User: The target is a zinc finger CHC2-type domain-containing protein from Paraburkholderia.

Target sequence: MPSDIIAVVSQFVSLQQGLRAYWGRCPFHDERGMTHFSVNPATQRFYCFGCGRGGGVDDFLRYIEERGKQR

Starting antibody Fv: VH: QVHLEESGGGLVKPGGSLRLSCVASGFTFDDYLMSWIRQAPGKGLEWLSYIARGNLLDSNADSMKGRFTISRDNARSSLYLQVHSLRVEDTAVYYCARDHKVGGRNTGAFDHWGQGTLVTVSS VL: QSALTQPPSASGTPGQRVTISCSGSSSNIGRTYVHWYQQLPGTAPKLLIYSNNNRPSGVPDRFSGSRSGTSASLAISGLRSEDEADYYCAALDIDIDGYVFGTGTKVTVL

Structure prediction before any mutation:
């Protein structure tokens, strides 16, 4: 089951279901206590209302890899 | 100077349709989340829809399901709201607004609003 | 669509302090930032406070905001006649995938 964004993102982010999207804390930046990272299963895209990062599964995995390289 | 200018309002009968437009200038439109908010005469503010930068994500208020469609044309620095099946209770001033940024981060606030365009739905 | 609850009105005389409450829930104020807008008669709303307690440039320091639990408050100290306006709180709400505004408070300067 490649490329289902909820399945991929949930390995890194604790997601909570809203009306049509899922919500969690952004894994790419640290903004304490804010649940403003959104994942839409219908469009297979994510968006962070804080840092403004967004895209599909490949973009998500790229940003995760970039975060892992930071010192 | 940041400027947002709405247009496309007017008098329309119940069941009708309109396309509202918002033209932006003075900032890099493509980088900003944009929203539509309305205000019925003598009433409060009601959020309708947002569309994230680059068309990454959009959402509509559930009460408007299927009747309102947000879109953007980044080449023309323009935001749109297509409104269908209009009802008398949709009579309002319609505002476009942009997401506020500080230090490269979005705040979720709306720091600039247009002056609004009036939609009147009346038989 | 749910709304954040505000008192419908508040009033004071010049120089007084006025506070406006904003009551929400765990899906909005409890998890996301609260923002405040001022709307002068006949005009579009203007951002007054962002991210609970920050003032944008040009907003005087007599306006302050706070957040505790699922509620927020706006305070106007040194009330002036130009503060007569409607005030709205707002927050992102994760249950509705969107924004919610408060019911609005009309501030009158006596």
């Amino acid at each position: 089951m490649p490329s289902d964004i909820i399945a991929v993102v949930s390995q890194f982010v604790s997601l909570q279901q809203g009306l049509r999207a899922y919500w969690g804390r952004c894994p790419f930046h640290d903004e304490r206590g804010m649940t403003h990272f959104s994942v839409n299963p219908a469009t297979q895209r994510f968006y962070c209302f804080g840092c403004g990062r967004g895209g599909g599964v490949d973009d998500f995995l790229r940003y995760i890899e970039e975060r892992g390289k930071q010192r | 100077q940041v400027h947002l200018e709405e247009s496309g309002g007017g008098l329309v009968k119940p069941g009708g349709s309109l396309r509202l437009s918002c033209v932006a200038s003075g900032f890099t439109f493509d980088d900003y989340l944009m929203s539509w908010i309305r205000q019925a005469p003598g009433k409060g503010l009601e959020w309708l829809s947002y569309i994230a930068r680059g068309n990454l994500l959009d959402s509509n208020a559930d009460s408007m399901k299927g009747r309102f469609t947000i879109s953007r044309d980044n080449a023309r620095s323009s935001l749109y709201l297509q409104v269908h099946s209009l009802r008398v209770e949709d009579t309002a001033v319609y505002y476009c607004a942009r997401d506020h940024k500080v230090g490269g981060r979005n705040t979720g606030a709306f720091d600039h609003w247009g002056q609004g365009t009036l939609v009147t739905v009346s038989s | 669509q749910s709304a954040l609850t505000q008192p419908p009105s508040a009033s004071g005389t010049p120089g007084q302090r006025v506070t406006i409450s904003c009551s929400g829930s765990s899906s909005n104020i409890g998890r996301t930032y609260v923002h405040w807008y001022q709307q002068l008669p006949g005009t579009a709303p203007k951002l007054l406070i962002y991210s609970n307690n920050n003032r944008p440039s040009g907003v005087p320091d007599r306006f302050s905001g706070s957040r505790s639990g699922t509620s927020a408050s706006l305070a106007i100290s040194g009330l002036r006649s130009e503060d007569e306006a409607d005030y709205y709180c707002a927050a992102l709400d994760i249950d509705i995938d969107g924004y919610v505004f408060g019911t609005g408070t009309k501030v009158t300067v006596l």

Advisor: Everything said here about structure and binding is computed rather than measured.

User: Numbering each chain sequentially, with H: and L: for the antibody and no prefix for the target, what does H:L33->V do?

Advisor: Predicted binding is greatly reduced. The CDR-H1 leucine rests against Y47 and F49, while valine reaches only Y47, so it is probably too short for this aromatic pair. Elsewhere, the salt bridge from H:D62 to R20 disappears.

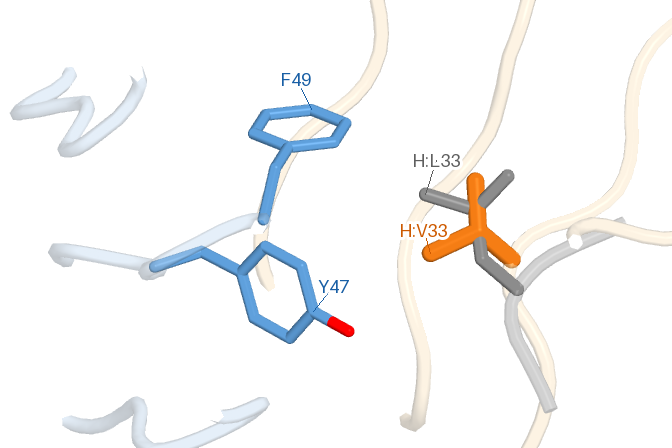
H:L33->V beside Y47 and F49, with the old side chain gray, the new one orange and the target blue. These views use one predicted model apiece and draw its polar contacts as dashes; a bond that most other predictions lack is treated as absent in the text.

User: What about H:R105->V in CDR-H3?

Advisor: It is predicted to be damaging. Arginine lies along H29 and C51, whereas valine meets G50 instead, and L:Y33 loses its hydrogen bond to E31. A short, branched side chain seems unable to cover the same surface.

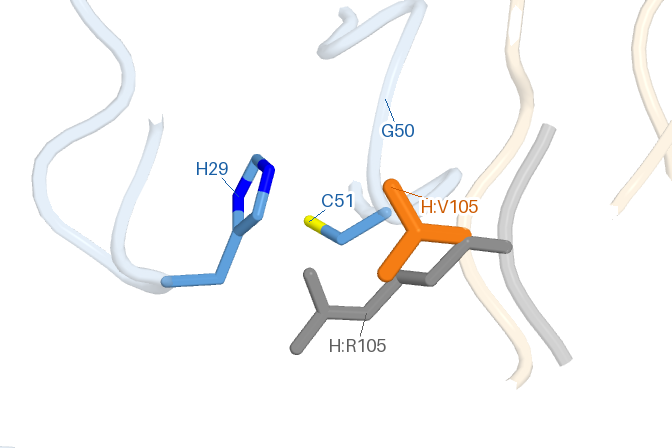
H:R105->V with H29, G50 and C51.

User: And H:R105->Q?

Advisor: Predicted binding is reduced. Glutamine only grazes H29, G50 and C51. Both replacements shorten the side chain and remove its charge, so either property may matter.

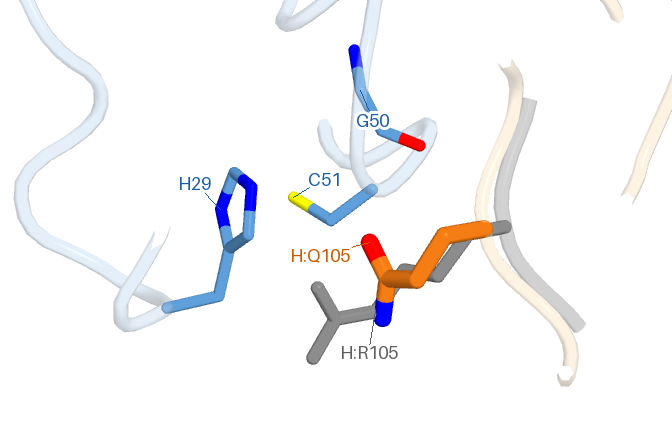
H:R105->Q near H29, G50 and C51.

User: How does L:L92->M fare?

Advisor: This mutation is predicted to be tolerated, though the parent stays. In CDR-L3, leucine touches W23, H36 and F49. Methionine gives up H36, and some hydrogen bonds elsewhere go, but it keeps the hydrophobic contact with W23 and F49, which may be enough.

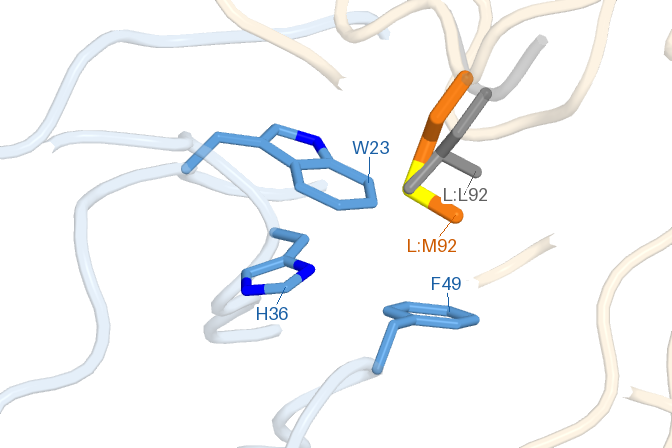
L:L92->M among W23, H36 and F49.

User: What happens with L:I94->T?

Advisor: Predicted binding is improved, and this mutant becomes the parent. Threonine keeps the isoleucine's contact and backbone hydrogen bond with W23 but leaves Q16 and T35. Lost contacts do not explain a gain, though a smaller, more polar residue may suit these polar neighbours.

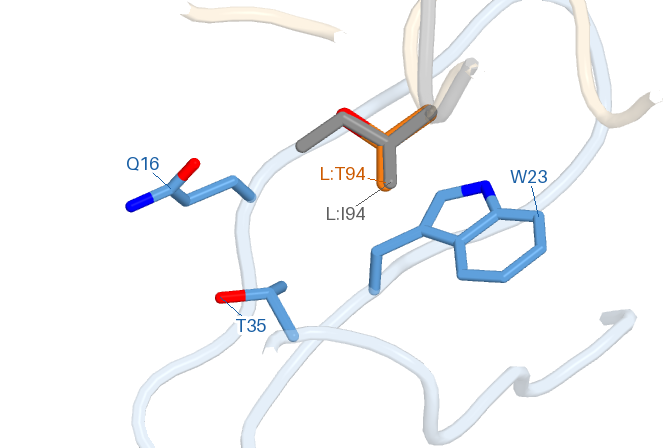
L:I94->T with Q16, W23 and T35.

User: What does H:A52->S do in CDR-H2?

Advisor: It is predicted to be severely damaging. Both residues sit against Y47, so the contacts do not account for it. Possibly the hydroxyl is costly to bury beside the ring.

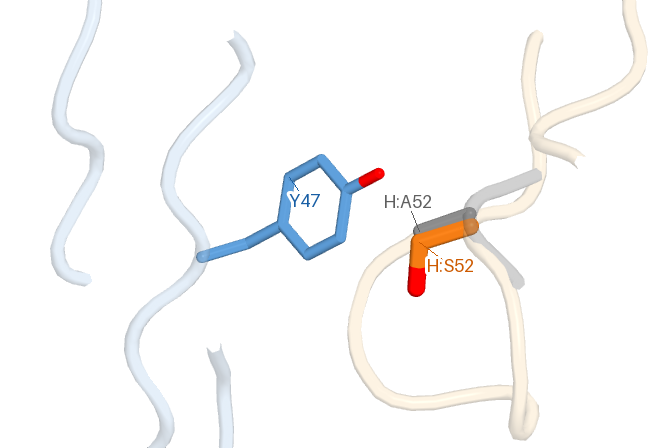
H:A52->S next to Y47.

User: And H:Y50->S/L:D97->V/L:Y99->R together?

Advisor: Predicted binding is greatly reduced, and the mutant cannot be placed reliably on the target. In the parent, H:Y50 leans on F49 and L:Y99 brushes it, while L:D97 hydrogen-bonds to W23 and the backbone of L19, R20 and A21. Valine's side chain cannot make such bonds, and F49 would lose aromatic neighbours, but no single mutation can be blamed.

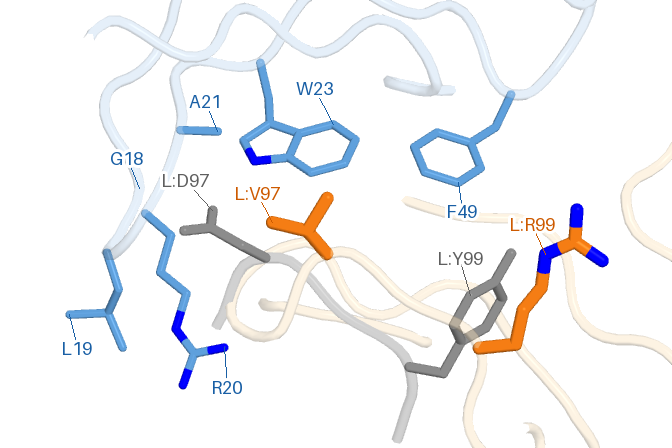
L:D97->V and L:Y99->R with the G18 to A21 loop, W23 and F49.

User: What about H:N106->Q/L:T32->H/L:L92->I?

Advisor: The combination is predicted to be damaging. Glutamine keeps the asparagine's bonds to Y47 and G50 and adds one to the F49 backbone. Histidine settles against T35, while isoleucine holds W23 and F49 but misses H36. The added contacts bring no net benefit, and the cause is unclear.

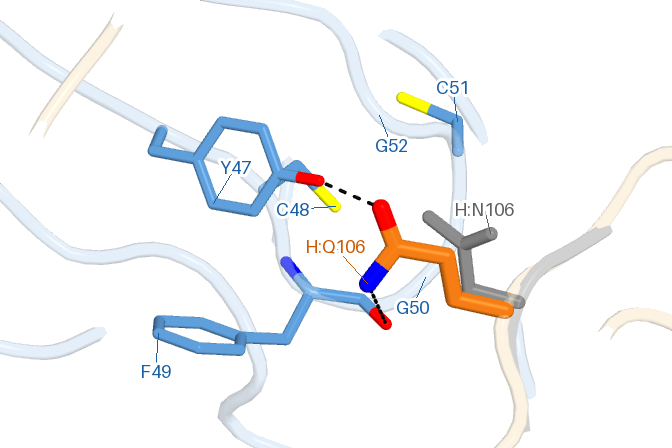
H:N106->Q beside the stretch from Y47 to G52.

User: What does L:T32->H do alone?

Advisor: Predicted binding is reduced. This CDR-L1 threonine only skims M34 and T35. Histidine presses on T35, and L:L92 loses H36, suggesting that the ring disturbs nearby packing. That could also have contributed to the previous result.

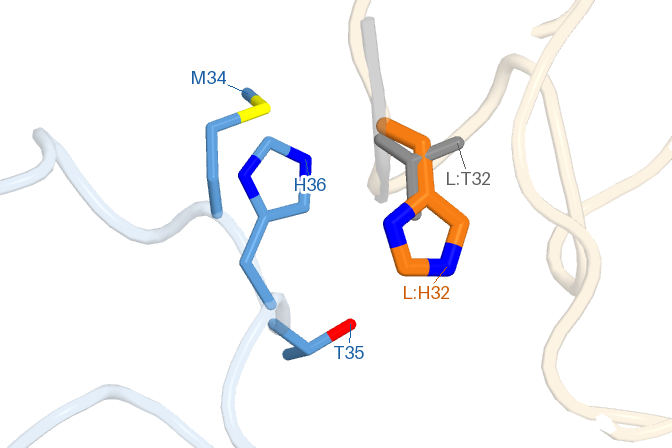
L:T32->H with M34, T35 and H36.

User: How about H:G108->N?

Advisor: It is predicted to be advantageous and is carried forward. The CDR-H3 glycine has no lasting target contact. Asparagine lies against F49 and hydrogen-bonds to its backbone, so the gain probably comes from putting an idle position to use.

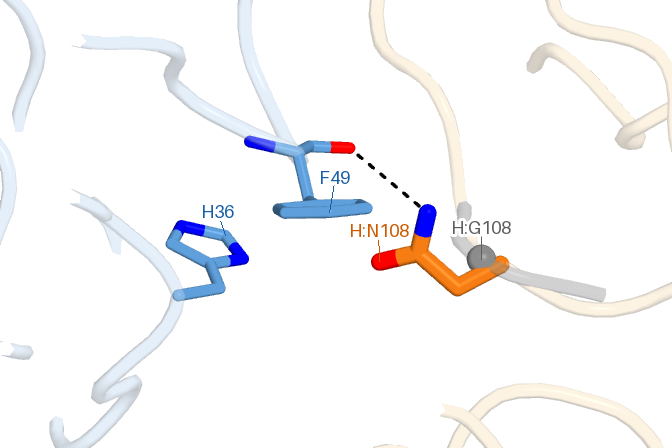
H:G108->N near H36 and F49.

User: And L:I96->L?

Advisor: Predicted binding is unchanged, so the parent is kept. Either isomer only brushes L19, and side-chain shape seems to matter little at this edge of the interface.

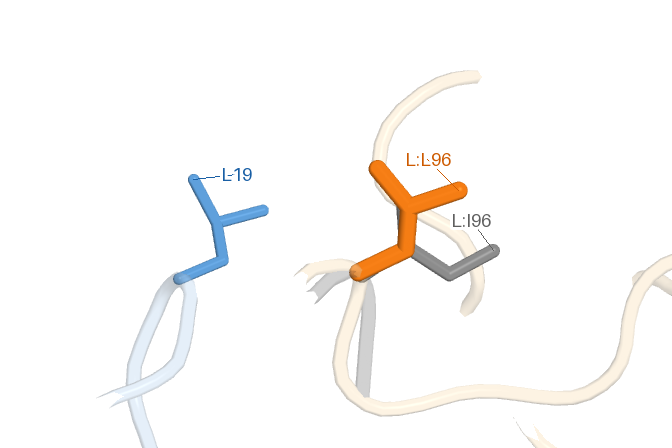
L:I96->L beside L19.

User: What comes of H:R105->L/L:N52->D/L:L92->H?

Advisor: This mutant is predicted to be highly damaging. Leucine keeps H29 and adds G50 and C51, but has no charge, and L:Y33 loses its bond to E31. Histidine keeps F49 while abandoning W23 and H36. Neither residue at L:52 engages the target. Losing the arginine or the W23 contact could each matter, but their effects cannot be separated.

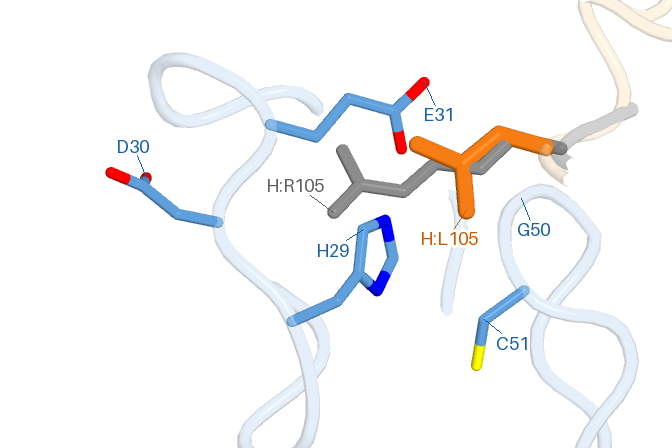
H:R105->L with H29, D30, E31, G50 and C51.

User: What about H:N106->S?

Advisor: Predicted binding is reduced. Serine keeps the asparagine's contact and backbone bond with G50, and adds a bond to the F49 backbone. However, H:N108 no longer lies against F49 and gains a bond to H36, so the cost may be indirect.

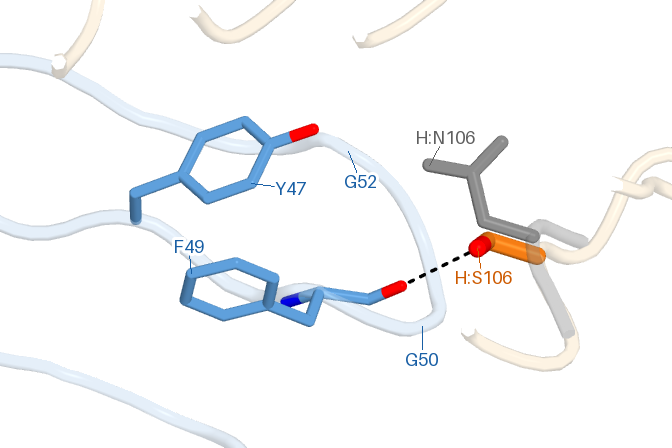
H:N106->S with Y47, F49, G50 and G52.

User: How does H:L33->V behave in the current parent?

Advisor: Again it is predicted to be severely damaging. Valine loses F49 and hardly reaches Y47, and H:R53 loses its bond to the G52 backbone. The same result in both backgrounds supports a need for leucine's reach.

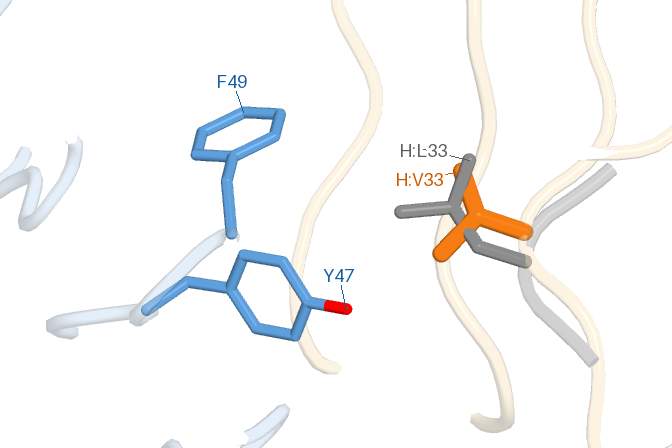
H:L33->V with Y47 and F49.

User: And L:Y33->M?

Advisor: Predicted binding is reduced. The CDR-L1 tyrosine touches E31 and M34 and hydrogen-bonds to E31. Methionine retains only M34, probably because it lacks the ring and hydroxyl that engage the glutamate.

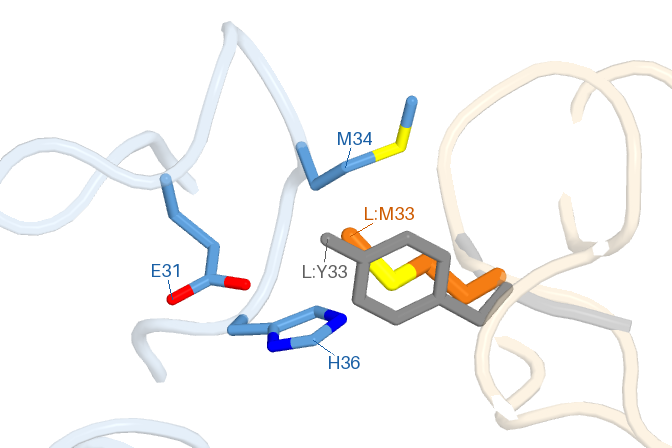
L:Y33->M near E31, M34 and H36.

User: What does H:G104->H/H:N106->R/L:Y99->F do?

Advisor: Together they are predicted to be advantageous, giving a new parent. Arginine keeps the backbone bond to G50, extends along C51 and G52, and hydrogen-bonds to the C51 backbone. Phenylalanine meets F49, which the tyrosine was not steadily touching, and histidine grazes G50 and C51, where glycine made no lasting contact. Wider coverage of this loop is a plausible reason, but no mutation can be credited individually.

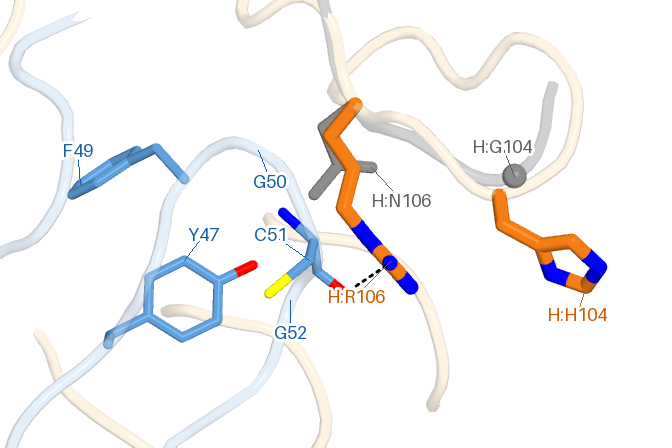
H:N106->R and H:G104->H with Y47 and F49 through G52.

User: And H:R53->Y/H:L57->F/H:R106->Q?

Advisor: Predicted binding is reduced. Tyrosine forfeits the contact and backbone bond that H:R53 makes with G52. Glutamine bonds to Y47 and the F49 backbone but leaves C51 and G52. Phenylalanine adds S38, N40 and F46 to the leucine's R45 and Y47, while H:L56 slips off Y47. Releasing G52 may outweigh the additions, although these mutations are not isolated.

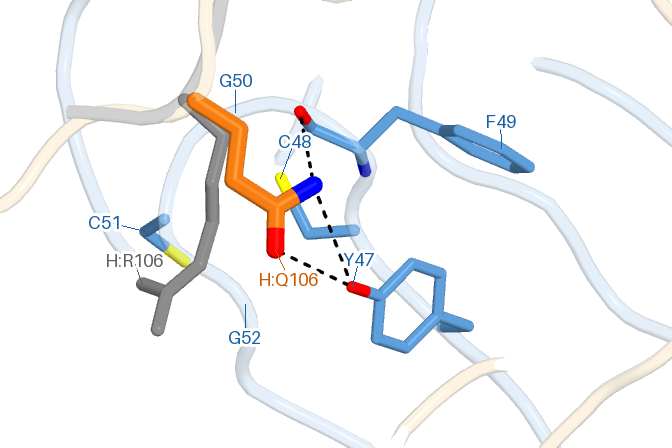
H:R106->Q along Y47 to G52.

User: Which design is best overall?

Advisor: The one carrying H:G104->H/H:N106->R/H:G108->N/L:I94->T/L:Y99->F. Its predicted binding is greatly improved over the start, and its interface is modelled with confidence.

Its sequence: VH: QVHLEESGGGLVKPGGSLRLSCVASGFTFDDYLMSWIRQAPGKGLEWLSYIARGNLLDSNADSMKGRFTISRDNARSSLYLQVHSLRVEDTAVYYCARDHKVGHRRTNAFDHWGQGTLVTVSS VL: QSALTQPPSASGTPGQRVTISCSGSSSNIGRTYVHWYQQLPGTAPKLLIYSNNNRPSGVPDRFSGSRSGTSASLAISGLRSEDEADYYCAALDTDIDGFVFGTGTKVTVL

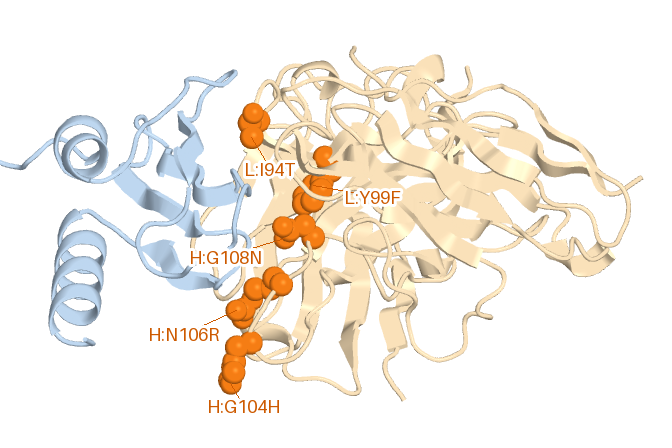
The whole final complex, with the target pale blue, the antibody pale orange and side chains that differ from the start as orange spheres.

User: What does this target want from a binder?

Advisor: The predictions favor nonpolar cover for Y47 and F49. H:L33, H:Y50, L:L92 and L:F99 surround F49, while H:A52, H:L56 and H:L57 meet Y47. Leucine at H:33 and alanine at H:52 look especially important, whereas L:92 also accepts methionine.

They also favor hydrogen bonds to the target's backbone: H:N108 to F49, H:R53 to G52, H:R106 to G50 and C51, and L:D97 to L19 through A21. Of these positions, only H:108 shows an isolated gain. Charged target residues have matching partners in the final model, where E31 takes a salt bridge from H:R105 and a hydrogen bond from L:Y33, and R20 pairs with H:D62. Beside W23, threonine is preferred to isoleucine at L:94.

The predictions argue against valine at H:33, serine at H:52 or H:106, shorter neutral residues at H:105, histidine at L:32 and methionine at L:33. Extra contacts alone do not guarantee better predicted binding, particularly when neighbouring residues lose theirs.